# Side-chain edits in a minibinder for the methyltransferase M.AquIA

The target is the type II methyltransferase M.AquIA from Picosynechococcus sp.

Target sequence: MEKKLISLFSGAGGMDIGFHAAGFSTAVAVEQDPSCCNTLRLNMPDTPVIEGDITSITTQVILEAAKVNPLEIDLVIGGPPCQSFSLAGKRMGMDDPRGMLVLEFLRVVREALPKCFVMENVKGMINWSKGKALEAIMTEASQPIKYAGKEYKYAVSYHVLNAADFGVPQFRERVFIVGNRLGKTFQFPEPTHGPSNQARQIDLFGKQLKPYKTVQDAISTLPPATPPSAMALRVSQTIKDRIKNHGY

Starting binder: DDLLDQMFVIIMGSSVFTLFDNSAENHKKFFDSMLKNAPEEYKEEIKEALENERKRAERKLAKQ

The predicted pose of the binder on its target:
Amino acid sequence: MEKKLISLFSGAGGMDIGFHAAGFSTAVAVEQDPSCCNTLRLNMPDTPVIEGDITSITTQVILEAAKVNPLEIDLVIGGPPCQSFSLAGKRMGMDDPRGMLVLEFLRVVREALPKCFVMENVKGMINWSKGKALEAIMTEASQPIKYAGKEYKYAVSYHVLNAADFGVPQFRERVFIVGNRLGKTFQFPEPTHGPSNQARQIDLFGKQLKPYKTVQDAISTLPPATPPSAMALRVSQTIKDRIKNHGY
Amino acid sequence: DDLLDQMFVIIMGSSVFTLFDNSAENHKKFFDSMLKNAPEEYKEEIKEALENERKRAERKLAKQ
């Protein structure tokens, strides 16, 4: 059975595309940028796109557009834009996180009560306000919710995925925060590569991580003994550009 | 880098899927679909990660 998602901070639908491949469909998208909304409408012509500032859009409006009630949606996804806490928002007696769009994501989650949610952000979020931003997010996402005479609670976890962990010769990191109310422990994707000292470690299943790819590893796949053809030069240049741009 | 972010989301989708459905047929179907839709630049990396996730899901089913 096809599973339905609410897409928040949708952009041009990058996260949506990935989850569509996994058997989800977008029931509603919320995005502020007119250009992104045009792209979403072209790519998902049967999906309502709510164009606007999420701070002014109630969860009820989102649920009505998706044609679902609370508890009925399978997944909420989004990558809210990362803004540092402003000093104005942290004034004494005026510490109000309303300027954090991450908390608007959580508002929709806590009111729509999806089975699962996935929030994506830059790694730097972990260290904002000396970890207080992450602490606030985890606390808010984990608090019990009363709805229709029942209490619901999310098991929430986060993890940093690194492109190097999956064999890309680049350290590029993203934070994912995942919650579910299914009574399950979410397990983040297992790496296939690791640092040299960890790569020799055997886990509980007898698996051993491959060492991170290096610049030399990537270059060694080129045809070193043949004079370059025009195609070999383009391939070689593409690989060098990939390595140079990705920092190994 | 949109293609790298697509890689992360496809890999994340494989693990999120296991919260909803752990039948062996559906695991294979969705892993094949995810690989089919993977950007060519990262297809080998995605393939290895999806195979790793499929094997993990099979181990969990075998323990039930």
């Amino acid at each position: 059975m096809e599973k339905k998602l609410i897409s928040l901070f949708s952009g041009a639908g990058g996260m949506d595309i990935g989850f569509h491949a996994a058997g989800f469909s977008t029931a509603v998208a919320v995005e502020q940028d007119p250009s992104c909304c045009n792209t979403l409408r072209l790519n998902m012509p049967d999906t309502p796109v709510i164009e606007g500032d999420i701070t002014s859009i109630t969860t009820q409006v989102i649920l009505e557009a998706a044609k679902v009630n609370p508890l009925e949606i399978d997944l909420v996804i989004g990558g809210p834009p990362c803004q540092s806490f402003s000093l104005a928002g942290k004034r004494m007696g005026m510490d109000d996180p309303r300027g954090m769009l991450v908390l608007e994501f959580l508002r929709v989650v806590r009111e729509a009560l999806p089975k699962c949610f996935v929030m994506e952000n830059v790694k730097g979020m972990i260290n904002w306000s000396k970890g207080k931003a992450l602490e606030a997010i985890m606390t808010e996402a984990s608090q019990p919710i009363k709805y229709a005479g029942k209490e619901y609670k999310y098991a929430v976890s986060y993890h940093v995925l690194n492109a190097a962990d999956f064999g890309v010769p680049q350290f590029r990191e993203r934070v994912f925060i995942v919650g579910n109310r299914l009574g399950k422990t979410f397990q983040f994707p297992e790496p296939t590569h690791g640092p040299s000292n960890q790569a020799r470690q055997i886990d509980l299943f007898g698996k051993q991580l491959k060492p991170y790819k290096t610049v030399q590893d990537a270059i060694s796949t080129l045809p070193p003994a043949t004079p370059p053809s025009a195609m070999a030069l383009r391939v070689s240049q593409t690989i060098k550009d990939r390595i140079k741009n990705h920092g190994y | 880098d949109d293609l790298l972010d697509q890689m992360f989301v496809i890999i994340m989708g494989s693990s999120v899927f296991t919260l909803f459905d752990n039948s062996a047929e559906n695991h294979k179907k969705f892993f094949d679909s995810m690989l089919k839709n993977a950007p060519e630049e990262y297809k080998e990396e995605i393939k290895e990660a999806l195979e790793n996730e499929r094997k993990r899901a099979e181990r969990k089913l075998a323990k039930q």

All structures and outcomes here come from computation, and none was measured in an experiment.

Mutant 1. The starting binder, our first working design, receives F8W, F30M and R56M. Binder F8 sits among target residues including L161, R174 and F176, F30 rests on target A22 and G23, and R56 hydrogen-bonds to the target backbone at Q187 and F188. Predicted binding is far weaker, and the edits are dropped. The mutant cannot be placed reliably on the target. Tryptophan may be too large for the space around F8, but any of the edits could be responsible.

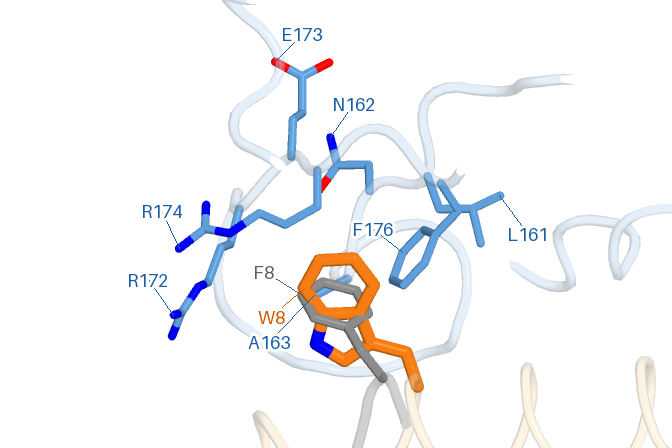
F8W near target L161, R174 and F176, with the old side chain in gray, the new one in orange and target residues in blue. Dashes in these pictures mark polar contacts in a single prediction; the text follows the consensus of the predictions, so the two can differ.

Mutant 2. The edits are V9G, Y42L and E53I. On the binder's first helix, V9 touches target M15, G18 and F19. Loop residue Y42 meets target V168, while E53, on the third helix, touches target P189 and hydrogen-bonds to the E190 backbone. The modelled interaction gets stronger, making this the working design. G9 and L42 hardly reach the target, and I53 keeps the proline contact without the hydrogen bond. Binder D5 and Q6 now touch target G14, so removing the valine may let the helix settle differently, though its effect is not isolated.

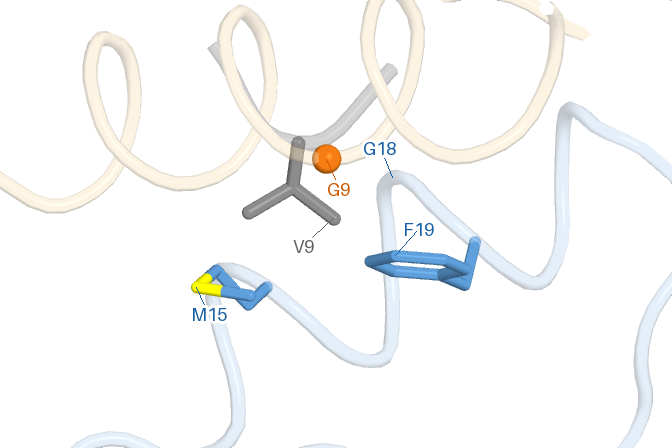
V9G beside target M15, G18 and F19.

Mutant 3. Next come D2F, S14A and L42Y, at positions that only graze target G14, A22 and M231, respectively. Predicted binding is about the same, so the working design stays. F2 lies against target A12, G14, I17 and I239, Y42 regains target V168, and A14 remains peripheral. The added contacts bring no evident benefit.

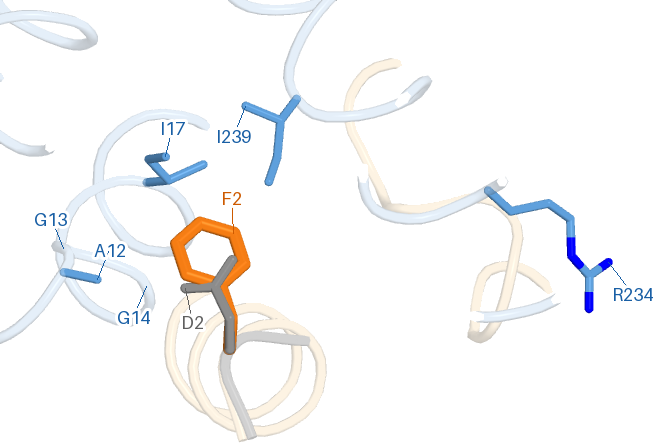
D2F with target A12, G14, I17 and I239.

Mutant 4. This mutant combines L4Q, F20K and N52S. Binder L4 touches target Q170, R172 and M231, F20 lies in a target patch including K3, F24 and K115, and N52 skims target T192 and K207. It is a much poorer predicted binder and is set aside. No dependable bound structure emerges. Plausibly, lysine at position 20 gives up nonpolar packing and brings positive charge near the target's lysines, although the other edits may contribute.

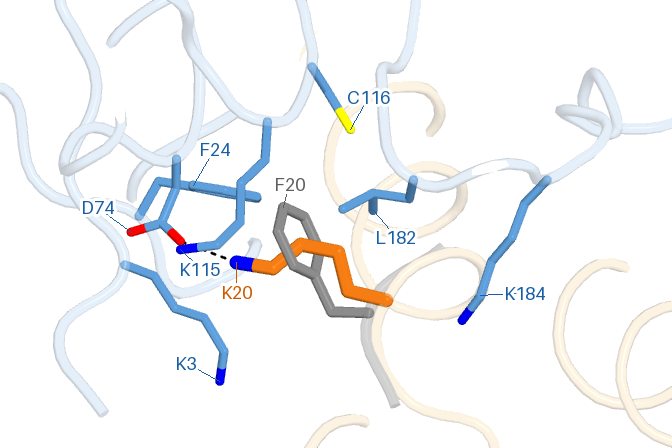
F20K among target K3, F24, D74 and K115.

Mutant 5. L4I, M12I and F20L each exchange one hydrophobic side chain for another. L4 and F20 sit as just described, and binder M12 reaches target L161, F176, F186, F188 and P189. The set is predicted to be tolerated, with no clear gain, and is not kept. I4 meets target A163, V168 and R172, I12 trades target F186 for F19 and V118, and L20 retains target K3, F24 and K115. These sites seem to accept more than one nonpolar shape.

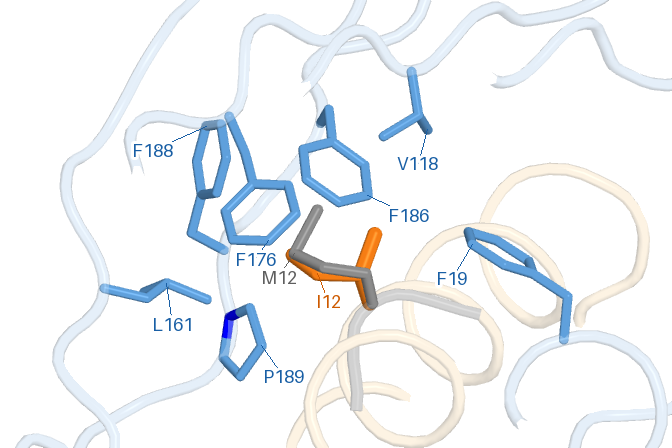
M12I surrounded by target F19, V118, L161, F176 and F188.

Mutant 6. The first helix takes G9L, I10H and S15F. G9 lies just off target M15, G18 and F19, I10 touches target G18 and A21, and S15 rests on target F186. The modelled interaction gets much weaker, and the working design stands. The binder shifts, with L9 against target M15 and F176, H10 hydrogen-bonded to the target's A21 backbone, and F15 reaching target P227 to S229. The extra bulk probably keeps the helix from sitting as it did.

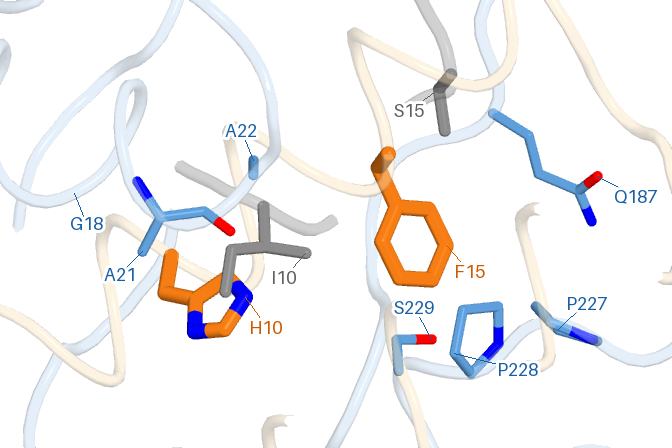
S15F and I10H with target A21, A22 and P227 to S229.

Mutant 7. Here D2F is joined by the second-helix edits F30M and M34A. D2 brushes target G14, F30 now only grazes target A22 and G23, and M34 leans on A22. Predicted binding is stronger, and all three edits carry forward. F2 covers target A12, G14 and I17, M30 meets target A22, and the backbone of A34 hydrogen-bonds to that of target A21. Since D2F brought no gain in mutant 3's combination, the smaller side chains may be helping the second helix approach the target.

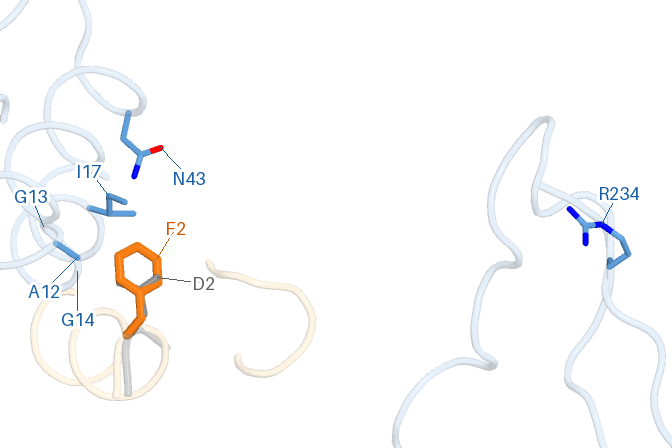
D2F next to target A12, G13, G14 and I17.

Mutant 8. F20L and L42Y are now paired. F20 contacts target K3, F24, D74, K115, C116 and L182, while L42 scarcely reaches target V168. The pair is predicted to be advantageous and enters the working design. L20 keeps target K3, F24 and K115, and Y42 rests against target V168. Leucine may suffice for its patch while tyrosine spans a gap. Each edit appeared earlier in a neutral mutant, so the benefit seems to depend on context.

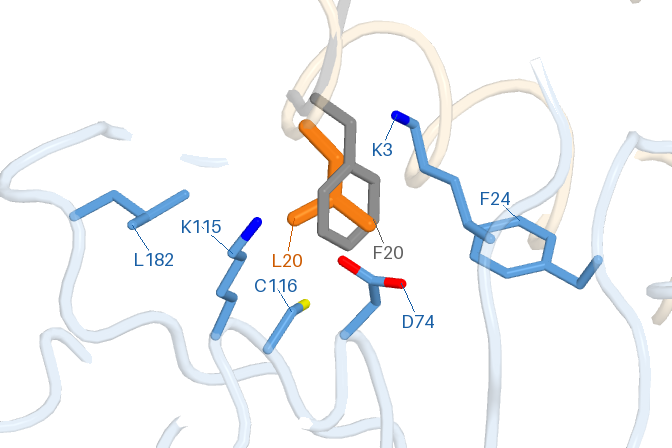
F20L beside target K3, F24 and K115.

Mutant 9. The edits are D5Y, M12T and S15K. D5 touches target G14, M12 fills the hydrophobic pocket around target L161, F176 and F188, and S15 meets target F186 and P189. The modelled interaction is essentially unchanged, and none is retained. Y5 hydrogen-bonds to target E120 and R174, K15 adds target Q187, and T12 exchanges methionine's contacts for target F19. Gains at positions 5 and 15 may offset an emptier pocket.

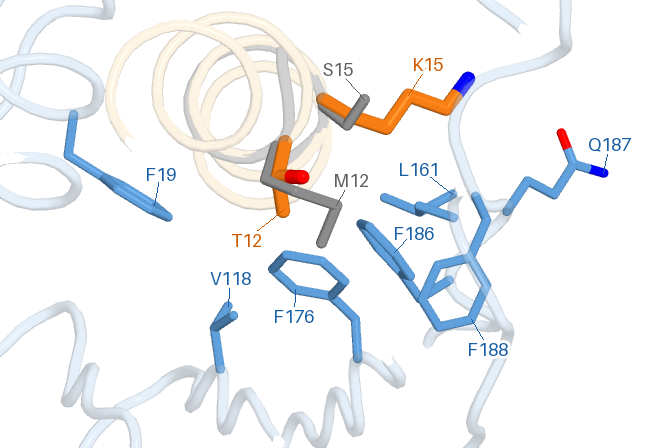
M12T and S15K with target F19, F176, F186 and Q187.

Mutant 10. F2M, D5T and M7Y alter the start of the first helix. F2 covers target A12 to G14 and I17, D5 touches target G14, and M7 contacts target A163 and V168. Predicted binding holds about level, leaving the working design in place. M2 keeps target A12 and G14, T5 adds target M15, and Y7 hydrogen-bonds to the target's F166 backbone. Binder E45 and A49 lose contact with F166, so the gains and losses may cancel.

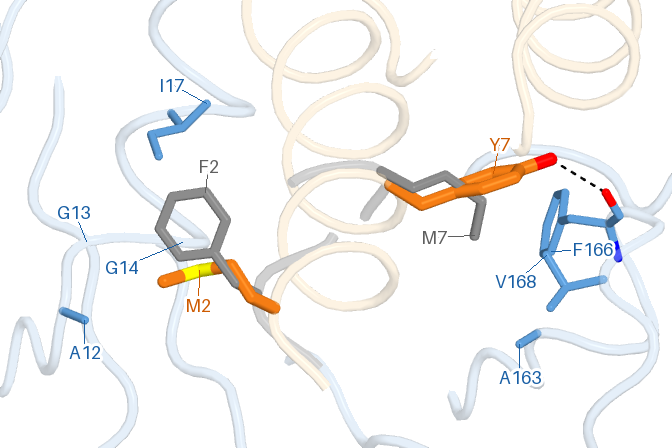
F2M and M7Y near target A12, G14, F166 and V168.

Mutant 11. This one carries G13A, N22P and Y42L. Binder G13 sits just short of target F19, A22 and F24, loop residue N22 skims target K184, and Y42 touches target V168. It is neither a better nor a poorer predicted binder and is not adopted. The methyl of A13 reaches target F19 and F24, P22 makes no lasting contact, and L42 largely lets go of V168. There appears to be room for alanine at position 13.

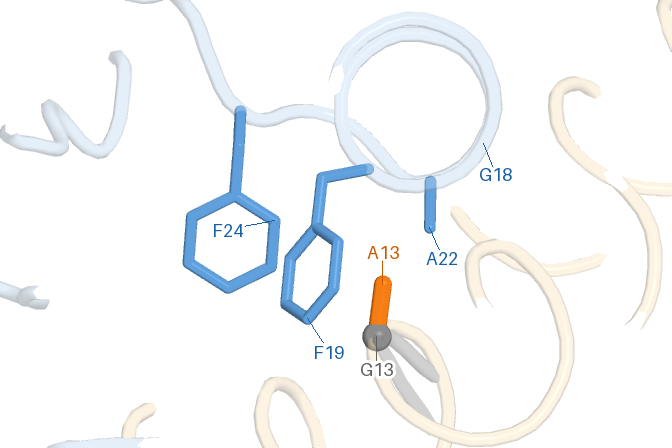
G13A facing target G18, F19, A22 and F24.

Mutant 12. L4M, S14A and R56M come together. L4 touches target R172 and S14 grazes target A22, while R56 forms a salt bridge with target E190 and a hydrogen bond to the F188 backbone. The edits are predicted to be tolerated but offer no advance, and are left out. M4 adds target A163, V168 and Q170, A14 stays marginal, and M56 lies against target Q187, L204 and F205. Nonpolar packing may compensate for arginine's lost bonds. With R56M and F30M each accommodated elsewhere, F8W becomes the likeliest cause of mutant 1's outcome.

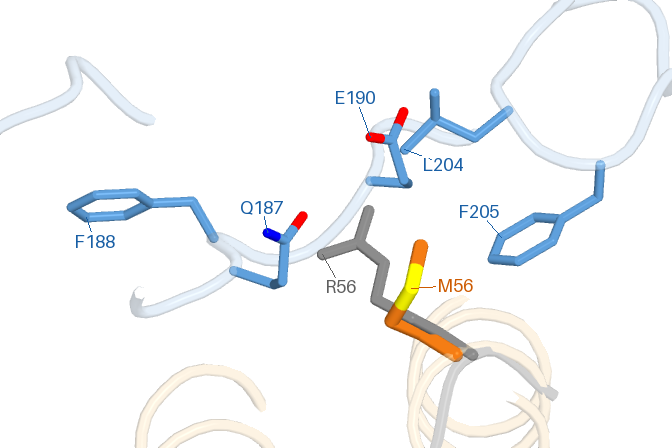
R56M with target Q187, F188, E190, L204 and F205.

Mutant 13. I10Y, A34F and N52S change one position in each helix. I10 touches target G18 and A21, A34 has its backbone bond to A21, and N52 lightly brushes target E190 to T192. The combination is predicted to be severely damaging and is rejected. Y10 hydrogen-bonds to target R234, F34 also meets R234, and S52 touches target T226, while binder S33 and F34 no longer bond to A21. These new partners suggest that the aromatic rings push the binder into another orientation.

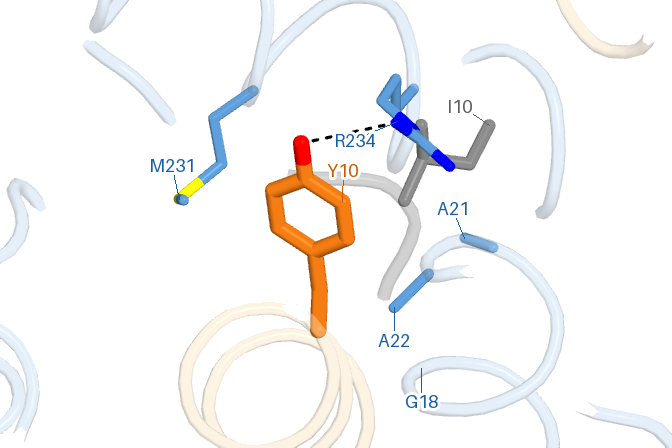
I10Y, with the old binder laid onto the new pose, near target G18, A21, A22, M231 and R234.

Mutant 14. The edits are G9V, S14F and K60H. The old residues make only glancing contacts: G9 with target M15, G18 and F19, S14 with target A22, and K60 with target T185 and Q187. Predicted binding is weaker, so the working design is unchanged. V9 presses on M15, G18 and F19, F14 remains peripheral, and H60 has no consistent partner. Binder F2 loses target A12 to G14, suggesting that valine displaces the start of the helix. That would fit mutants 2 and 6, although position 9 never changes alone.

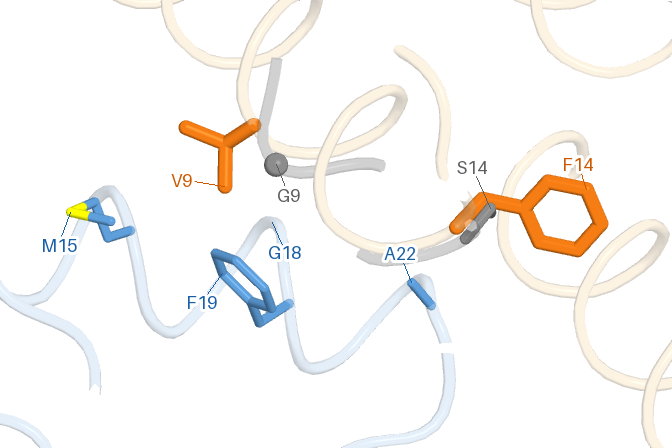
G9V and S14F beside target M15, G18, F19 and A22.

The best design of the series is mutant 8, a far better predicted binder than the start, with a confidently modelled interface. It carries D2F, V9G, F20L, F30M, M34A and E53I, with tyrosine back at position 42.

Final binder: DFLLDQMFGIIMGSSVFTLLDNSAENHKKMFDSALKNAPEEYKEEIKEALENIRKRAERKLAKQ

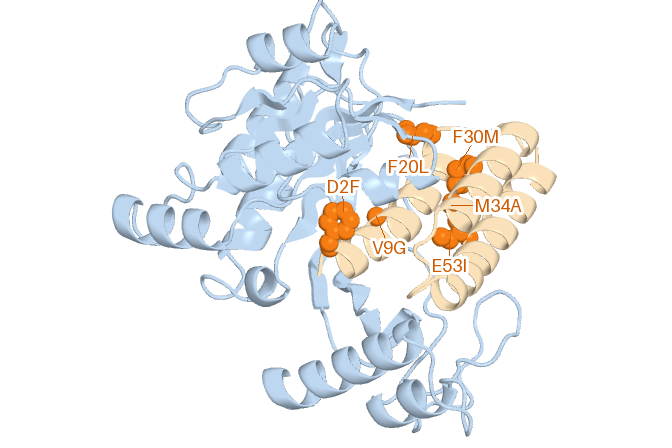
The final complex, with the target in pale blue, the binder in pale orange and side chains that differ from the start as orange spheres.

What does this target want from a binder? Because the edits come in groups, preferences at single positions are inferences. The predictions favor a largely hydrophobic first helix, with F8 against target L161 and F176, I11 against target F166 and P189, and V16 and L20 around target F24. Methionine or isoleucine suits position 12, and phenylalanine or methionine at position 2 covers target A12 and G14. On the third helix, E45, E48 and R56 form salt bridges with target K213, K210 and E190, though R56 appears replaceable.

The predictions also favor modest side chains facing the target's M15 to A22 stretch: glycine at binder position 9, methionine at 30 and alanine at 34. They argue against larger residues at 9, aromatic rings at 10, 15 and 34, tryptophan at 8 and lysine at 20. L4Q and N52S also deserve caution, since they appear only in much poorer predicted binders.